Student: The target is an OB-fold domain-containing protein from Mesorhizobium: MQWVECSGNGRIYSYSVTRRGDPYAIAFVTLDEGPKMMTNIVDCPVDKIAIDQQVSVVFRDLEGVPTPMFRPSAAL

The starting nanobody, numbered sequentially along its chain, is: QVQLQESGGGLVQAGDSLRLSCTTSGSISDLVFVGWFRQAPGEEREFGASILFGVILLYADSVKGRFTISRDNAKNTVYLQMNSLKAEDTAVYYCAALTFDPSSGSGYYVYWGQGTQVTVSS

This is the structural model for those sequences.
Amino acid sequence: MQWVECSGNGRIYSYSVTRRGDPYAIAFVTLDEGPKMMTNIVDCPVDKIAIDQQVSVVFRDLEGVPTPMFRPSAAL
Amino acid sequence: QVQLQESGGGLVQAGDSLRLSCTTSGSISDLVFVGWFRQAPGEEREFGASILFGVILLYADSVKGRFTISRDNAKNTVYLQMNSLKAEDTAVYYCAALTFDPSSGSGYYVYWGQGTQVTVSS
Repeated sequence: MQWVECSGNGRIYSYSVTRRGDPYAIAFVTLDEGPKMMTNIVDCPVDKIAIDQQVSVVFRDLEGVPTPMFRPSAAL
Repeated sequence: QVQLQESGGGLVQAGDSLRLSCTTSGSISDLVFVGWFRQAPGEEREFGASILFGVILLYADSVKGRFTISRDNAKNTVYLQMNSLKAEDTAVYYCAALTFDPSSGSGYYVYWGQGTQVTVSS
């Protein structure tokens, strides 16, 4: 899998955490290239998610579709 | 609900080019993913190329350099330009889309087109 014309890096612009069941986080991420997008934040305790946190794309398989989600850049 | 309609498939010779189209019922900018998969006879469906978040291009290694994905937002259409076609490119090509609805659990939904056949003869 290769990105074209994008680093896959960005920063959290805003986020919301749902704590029912398995906790998860939804965020608007501003890519370094400028666009904003809504996505899940993964590989991060929901208590550690912060505005302006640096994140990088990770692909998770969803029904065979490489689904872009974002994780803290330091998590790798 | 997203509806997807593929077109442009057909029979071509090795070395030829072919352009596939996928028309979506909604704005491409609203899709987390819109792109192309293919399934050859007796094989599992494999990823080809996609546009993420309306702006980011993603290619499988098997098609990089020969296939180009593009879009026309005014027509809600995604294109797959396939150059230097080979017999191993023979497959049914499917358009797929992924939406994100934050109000429903994990929030992701996958939609598939019906497919268009591409046959490359030697």

Tutor: Every structure and binding effect we discuss is a computational prediction, not a measurement.

Student: Does serine in place of the binder's Gly105 reduce affinity?

Tutor: Yes, predicted affinity drops. The backbone of this CDR3 glycine hydrogen-bonds to target Tyr24, while the variant has no reliable bound structure. The loop may need glycine's flexibility.

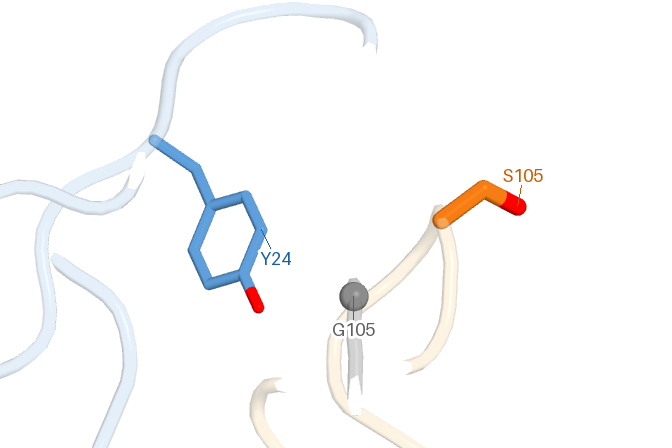
Serine in place of Gly105 near target Tyr24, with old side chains gray, new ones orange and target residues blue. These views use one predicted model apiece and draw its polar contacts as dashes; the text goes by what most predictions agree on, which may be fewer bonds.

Student: Can you tell me whether leucine in place of Tyr108 damages the interface?

Tutor: Yes, modelled binding suffers badly. In CDR3, Tyr108 lies against target Asn40, Leu62, Thr67 and Met69. With leucine the binder's placement is uncertain, suggesting that this partly polar patch needs the broad ring, its hydroxyl or both.

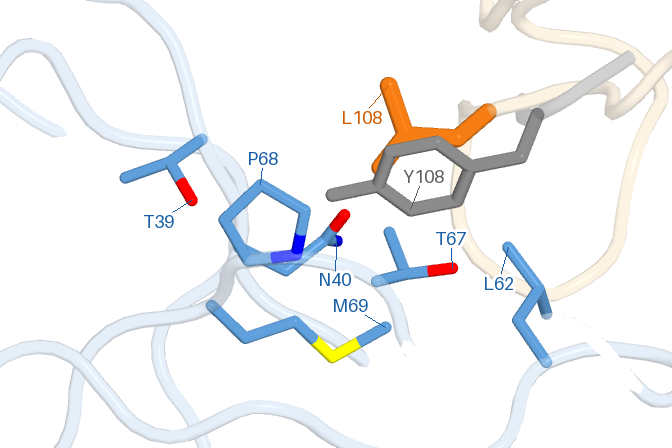
Leucine in place of Tyr108, with target Asn40, Leu62, Thr67 and Met69.

Student: Is lysine in place of Leu58, with alanine in place of Tyr108, bad news?

Tutor: Yes, predicted binding falls sharply, and no convincing complex forms. Alanine removes the ring, while lysine puts a charge where CDR2's Leu58 meets target Met1, Gln2 and Phe59. Either could hurt.

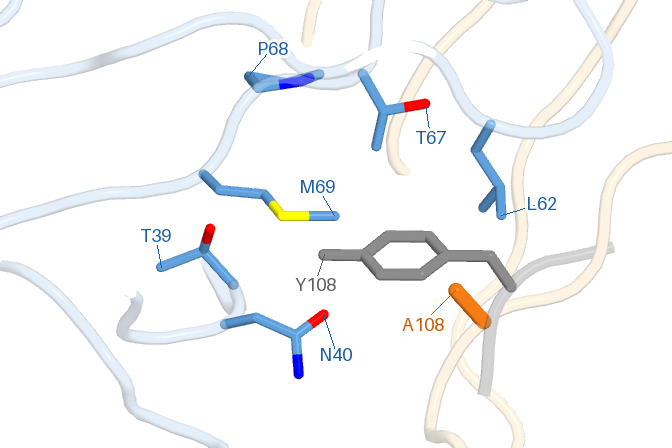
Alanine in place of Tyr108, with target Asn40, Thr67 and Met69.

Student: Does tryptophan in place of Phe100 do anything at all?

Tutor: Yes, it weakens computed binding. Phe100 in CDR3 nestles among target Ile26, Met38, Thr39 and Asn40. The variant cannot be placed reliably, perhaps because the larger ring does not fit.

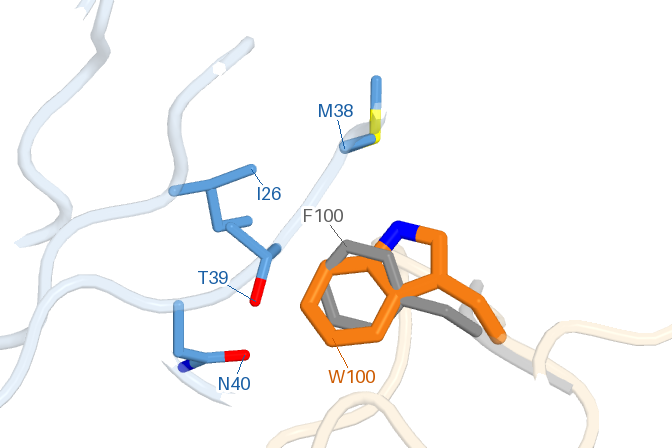
Tryptophan in place of Phe100, with target Ile26, Met38, Thr39 and Asn40.

Student: Is the binder worse with asparagine in place of Leu58 and leucine in place of Phe100?

Tutor: Yes, it is predicted to bind worse, with no dependable structure. Position 58 turns polar beside target Phe59, and position 100 loses its ring beside target Ile26 and Met38. Both swaps may cost nonpolar packing.

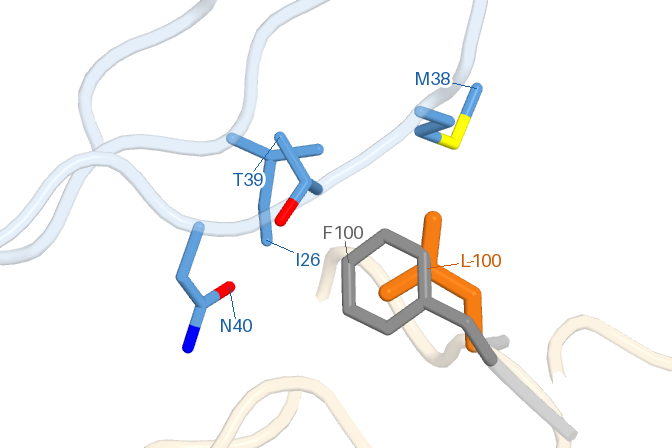
Leucine in place of Phe100, with target Ile26 and Met38.

Student: Summarise the consequence of glycine in place of Phe53.

Tutor: Reduced predicted binding. This CDR2 ring covers target Met37 and Pro68. Glycine probably leaves that greasy surface bare, though the variant's position is unresolved.

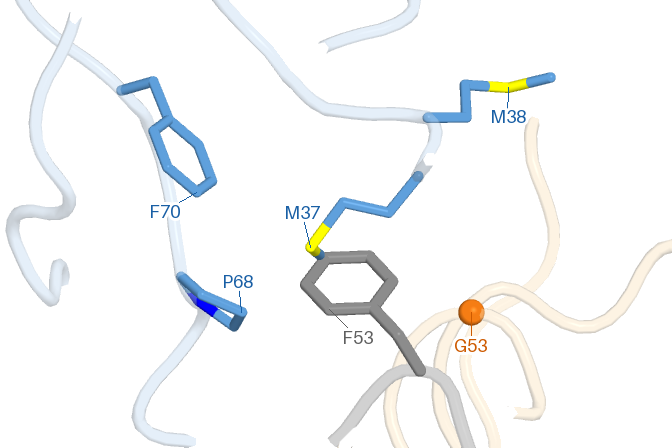
Glycine in place of Phe53, with target Met37 and Pro68.

Student: Does methionine in place of Ile56 reduce affinity?

Tutor: No, predicted affinity increases, and this becomes the parent sequence. Both side chains reach from CDR2 to target Trp3, Cys6 and Leu31, so the contacts alone do not explain it. Flexible, unbranched methionine may fit this hydrophobic patch more comfortably.

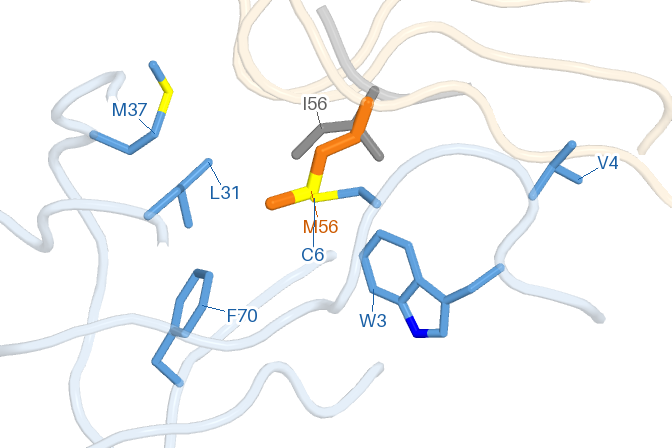
Methionine in place of Ile56, with target Trp3, Cys6 and Leu31.

Student: Would leucine in place of Gly107 damage the interface?

Tutor: No, modelled binding holds. This CDR3 glycine has no lasting target contact, and leucine reaches target Tyr24 without evident benefit. The parent sequence keeps glycine.

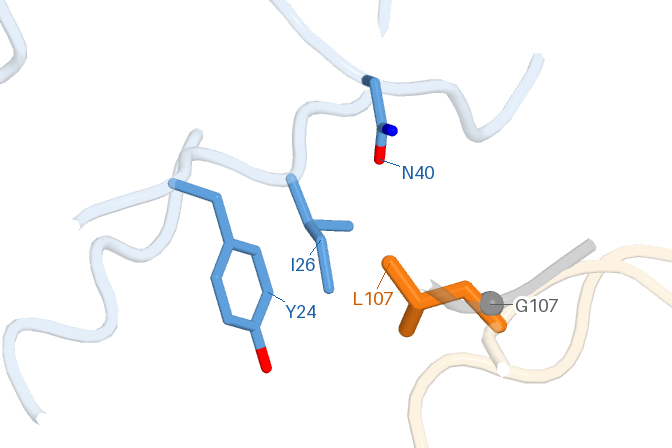
Leucine in place of Gly107, with target Tyr24, Ile26 and Asn40.

Student: Are leucines in place of both Phe53 and Val55 bad news?

Tutor: Yes, predicted binding suffers. In the parent sequence, Phe53 touches target Met37, Pro68 and Phe70, but leucine keeps only Met37. Position 55 meets target Pro35 either way. CDR3 gains hydrogen bonds, although its Tyr108 leaves target Leu62. The shorter reach at 53 may be the main cost.

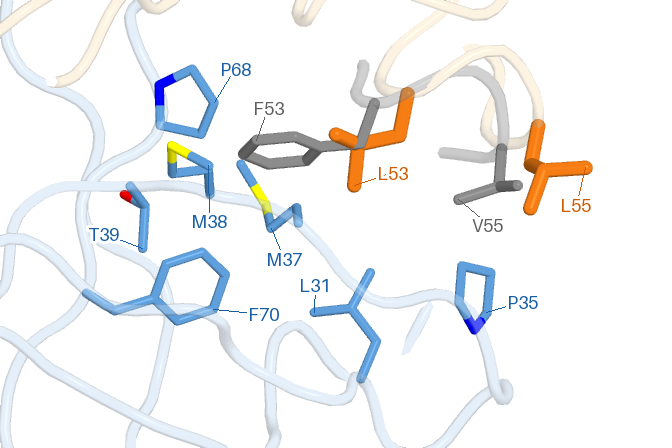
Leucines in place of Phe53 and Val55, with target Pro35, Met37, Pro68 and Phe70.

Student: Does alanine in place of Phe33, with isoleucine in place of Val110, do anything?

Tutor: Yes, it strengthens computed binding, and both swaps carry forward. In CDR1, alanine gives up the ring's contacts with target Val65 and Pro66. In CDR3, isoleucine keeps target Leu62 and Val65 but lacks steady contact with Glu63. The binder's Tyr108 leaves target Leu62 and hydrogen-bonds to target Thr39 and the Pro68 backbone. That resettling may help, but neither swap can be credited alone.

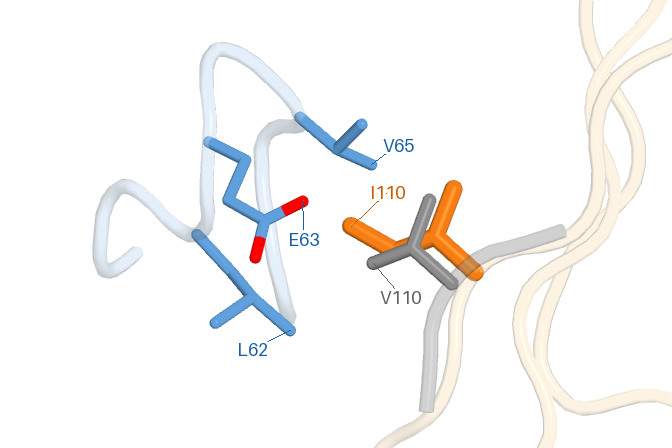
Isoleucine in place of Val110, with target Leu62, Glu63 and Val65.

Student: Is the binder worse with alanine in place of Leu58 and aspartate in place of Tyr108?

Tutor: Yes, far worse in the prediction, with no trustworthy complex. Alanine is probably too small to cover target Trp3, Phe59 and Pro66 as leucine does. Short, charged aspartate seems unlikely to reproduce tyrosine's hydrogen bonds or its packing against target Thr67 and Met69.

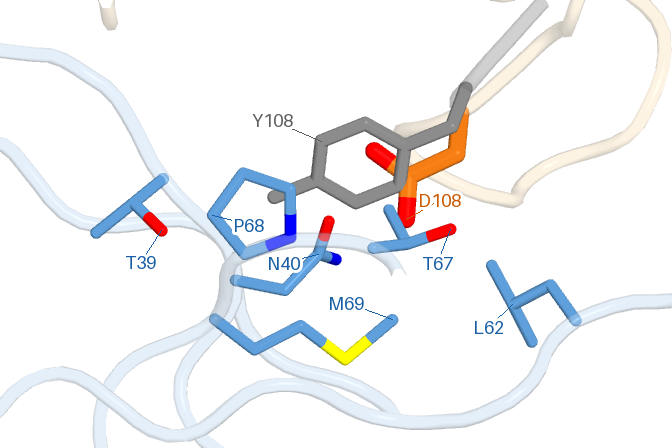
Aspartate in place of Tyr108, with target Thr39, Thr67, Pro68 and Met69.

Student: Sum up leucine in place of Phe53 with glycine in place of Leu57.

Tutor: Reduced modelled binding. Position 53 keeps target Met37 but loses Leu31, Pro68 and Phe70. The binder's Leu57 shares a backbone hydrogen bond with target Val4, whereas glycine only grazes that stretch. Glycine could form the same bond, but its flexibility may loosen the strand pairing.

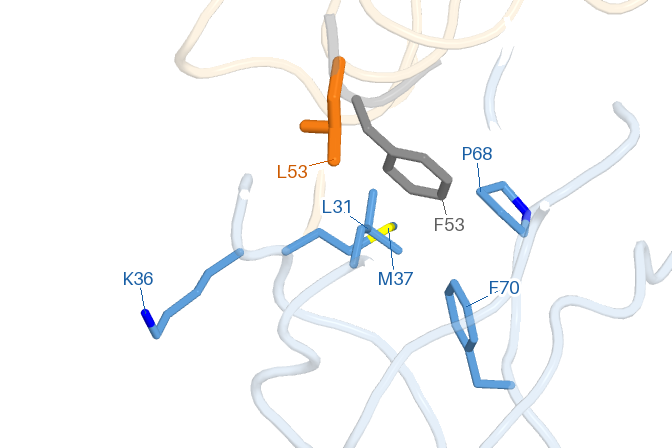
Leucine in place of Phe53, with target Leu31, Met37, Pro68 and Phe70.

Student: Does threonine in place of Val32, with isoleucine in place of Leu52, reduce affinity?

Tutor: No, predicted affinity rises, and both join the parent sequence. Their partners are unchanged: target Pro68 for position 32 in CDR1, and target Phe59 and Pro68 for 52 in CDR2. Nearby, the binder's Met56 gains target Val57 and Phe59, and its Val55 gains target Cys6, while its Leu58 loses target Trp3. The benefit may come from repacking CDR2.

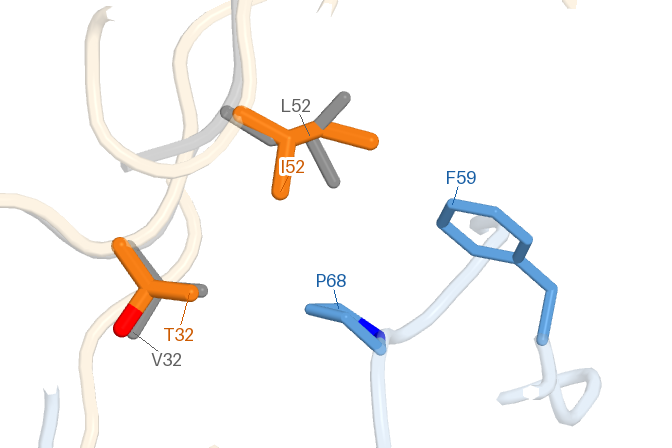
Isoleucine in place of Leu52 and threonine in place of Val32, with target Phe59 and Pro68.

Student: Can you tell me whether arginine in place of Phe53, with isoleucine in place of Pro102, damages the interface?

Tutor: No, the pair is expected to benefit binding, and both are kept. Arginine loses target Pro68 and Phe70 but still lies along Leu31 and Met37, adding a hydrogen bond to the target's Lys36 backbone. In CDR3, isoleucine only brushes target Ile26 and Met38, where proline sits snugly. Arginine's long stem and polar tip offer a plausible explanation, though this step does not isolate it.

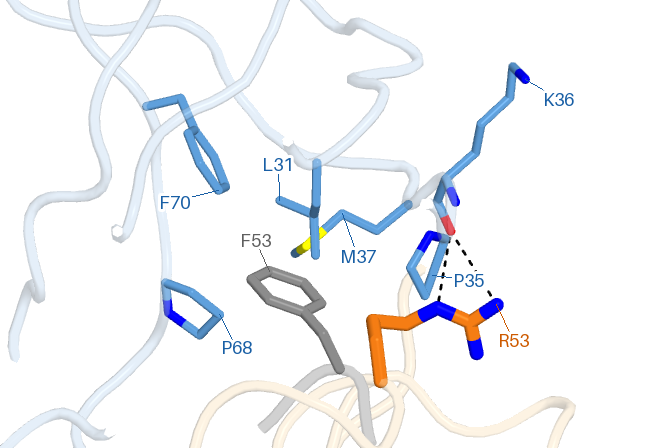
Arginine in place of Phe53, with target Leu31, Lys36 and Met37.

Student: Is phenylalanine in place of Leu58, with histidine in place of Tyr59, bad news?

Tutor: Yes, computed binding suffers. Position 58 keeps target Phe59 but loses Gln2 and Pro66. Histidine still touches target Trp3, but without tyrosine's backbone hydrogen bond to it. Together they may disturb CDR2's alignment with the target strand.

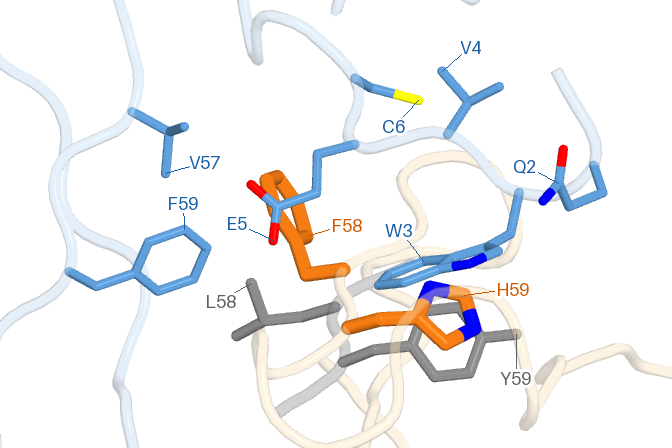
Phenylalanine in place of Leu58 and histidine in place of Tyr59, with target Gln2, Trp3 and Phe59.

Student: Does serine in place of Arg53, with threonine in place of Leu98, change anything?

Tutor: Yes, it weakens predicted binding. Serine loses the bond to target Lys36 and only skims Leu31, Pro35 and Met37. In CDR3, threonine gives up leucine's contact with target Thr67 and hardly reaches Val65. Both replacements may be too short.

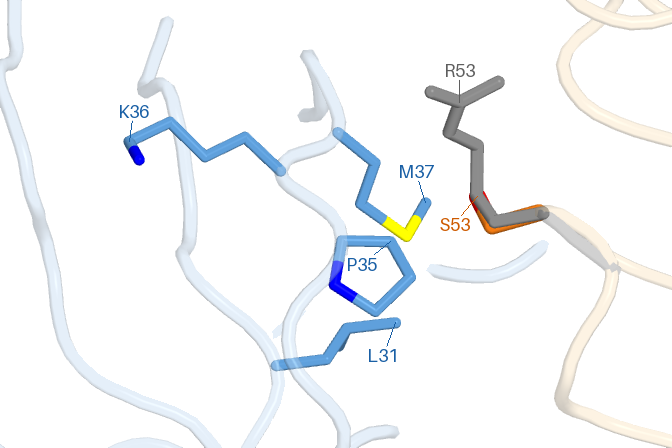
Serine in place of Arg53, with target Leu31, Lys36 and Met37.

Student: Is the binder worse with serine in place of Leu58 and lysine in place of Phe100?

Tutor: Yes, modelled binding is much worse, and the bound arrangement is unclear. Serine probably forfeits leucine's packing against target Gln2, Phe59 and Pro66, while lysine brings a charge to the nonpolar surface of target Ile26 and Met38.

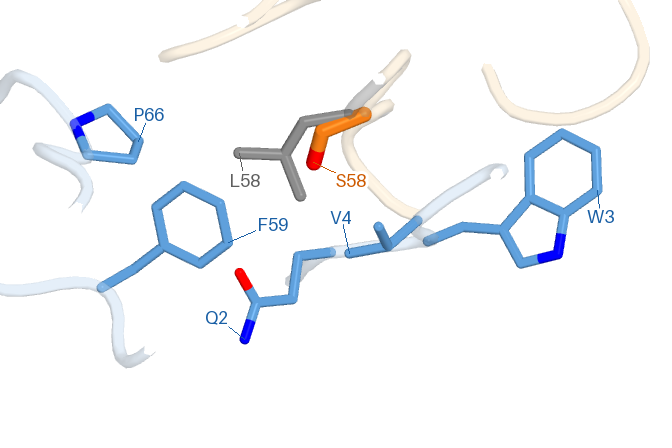
Serine in place of Leu58, overlaid on the parent sequence's pose, with target Gln2, Phe59 and Pro66.

Student: Summarise leucine in place of Thr32 with phenylalanine in place of Tyr59.

Tutor: Greatly reduced predicted binding, without a credible complex. Thr32 lightly touches target Met37 and Pro68, so leucine might crowd them. Tyr59 rests against target Trp3 and bonds to it through the backbone, which phenylalanine could also do. These contacts do not explain so large a loss.

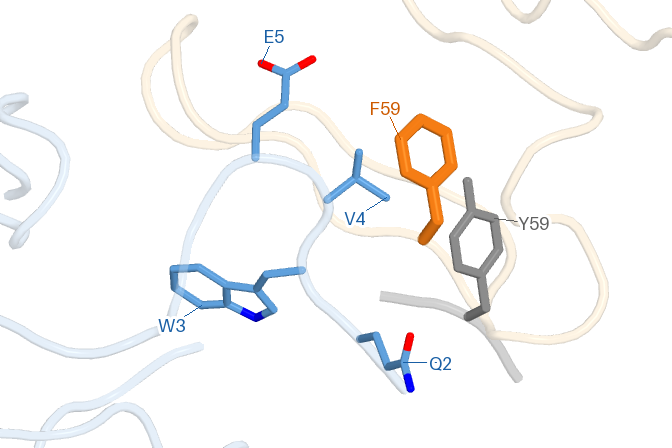
Phenylalanine in place of Tyr59, with target Gln2, Trp3 and Val4.

Student: Does asparagine in place of Val55, with tyrosine in place of Leu58, reduce affinity?

Tutor: Yes, predicted affinity decreases. Valine sits against target Glu33 and Pro35, whereas asparagine merely grazes Cys6. Tyrosine keeps target Phe59 and Pro66 but loses Gln2, and the binder's Arg53 slips off target Leu31. Added polarity and bulk may both unsettle CDR2.

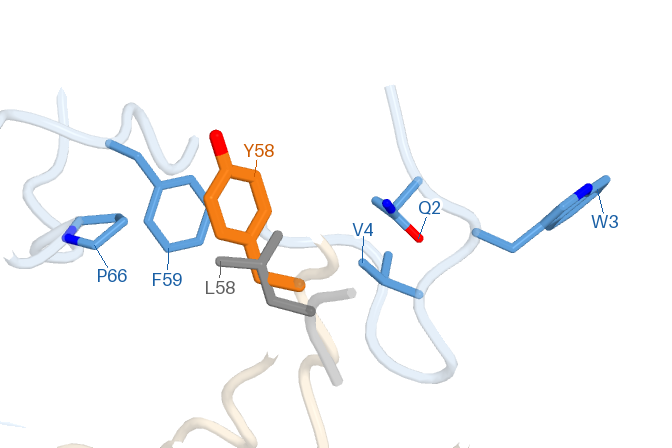
Tyrosine in place of Leu58, with target Gln2, Phe59 and Pro66.

Student: Which design comes out best?

Tutor: The one carrying Thr32, Ala33, Ile52, Arg53, Met56, Ile102 and Ile110. It is predicted to bind far better than the start, with a confidently modelled interface: QVQLQESGGGLVQAGDSLRLSCTTSGSISDLTAVGWFRQAPGEEREFGASIIRGVMLLYADSVKGRFTISRDNAKNTVYLQMNSLKAEDTAVYYCAALTFDISSGSGYYIYWGQGTQVTVSS

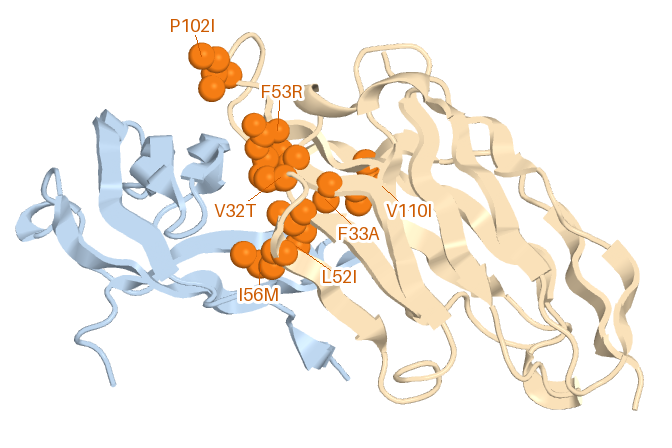
The final complex, with the target pale blue, the binder pale orange and side chains that differ from the start as orange spheres.

Student: What does this target want from a binder?

Tutor: The predictions favor a CDR2 whose Leu57 and Tyr59 pair backbone to backbone with target Glu5 and Trp3. Around them, they favor nonpolar side chains: Ile52, Met56 and Leu58 against target Phe59, and Val55 against target Pro35. Position 53 seems to need reach, as when arginine spans target Leu31 and Met37 and bonds to the Lys36 backbone.

In CDR3, they favor Phe100 against target Ile26 and Met38, Tyr108 bonding to target Thr39 and Pro68, and aliphatic side chains at 98 and 110. They argue against replacing Gly105, shortening residue 53, enlarging Phe100 or removing the ring at 100 or 108. Every replacement of Leu58 also fares worse, though always alongside another swap, so its own importance is less certain.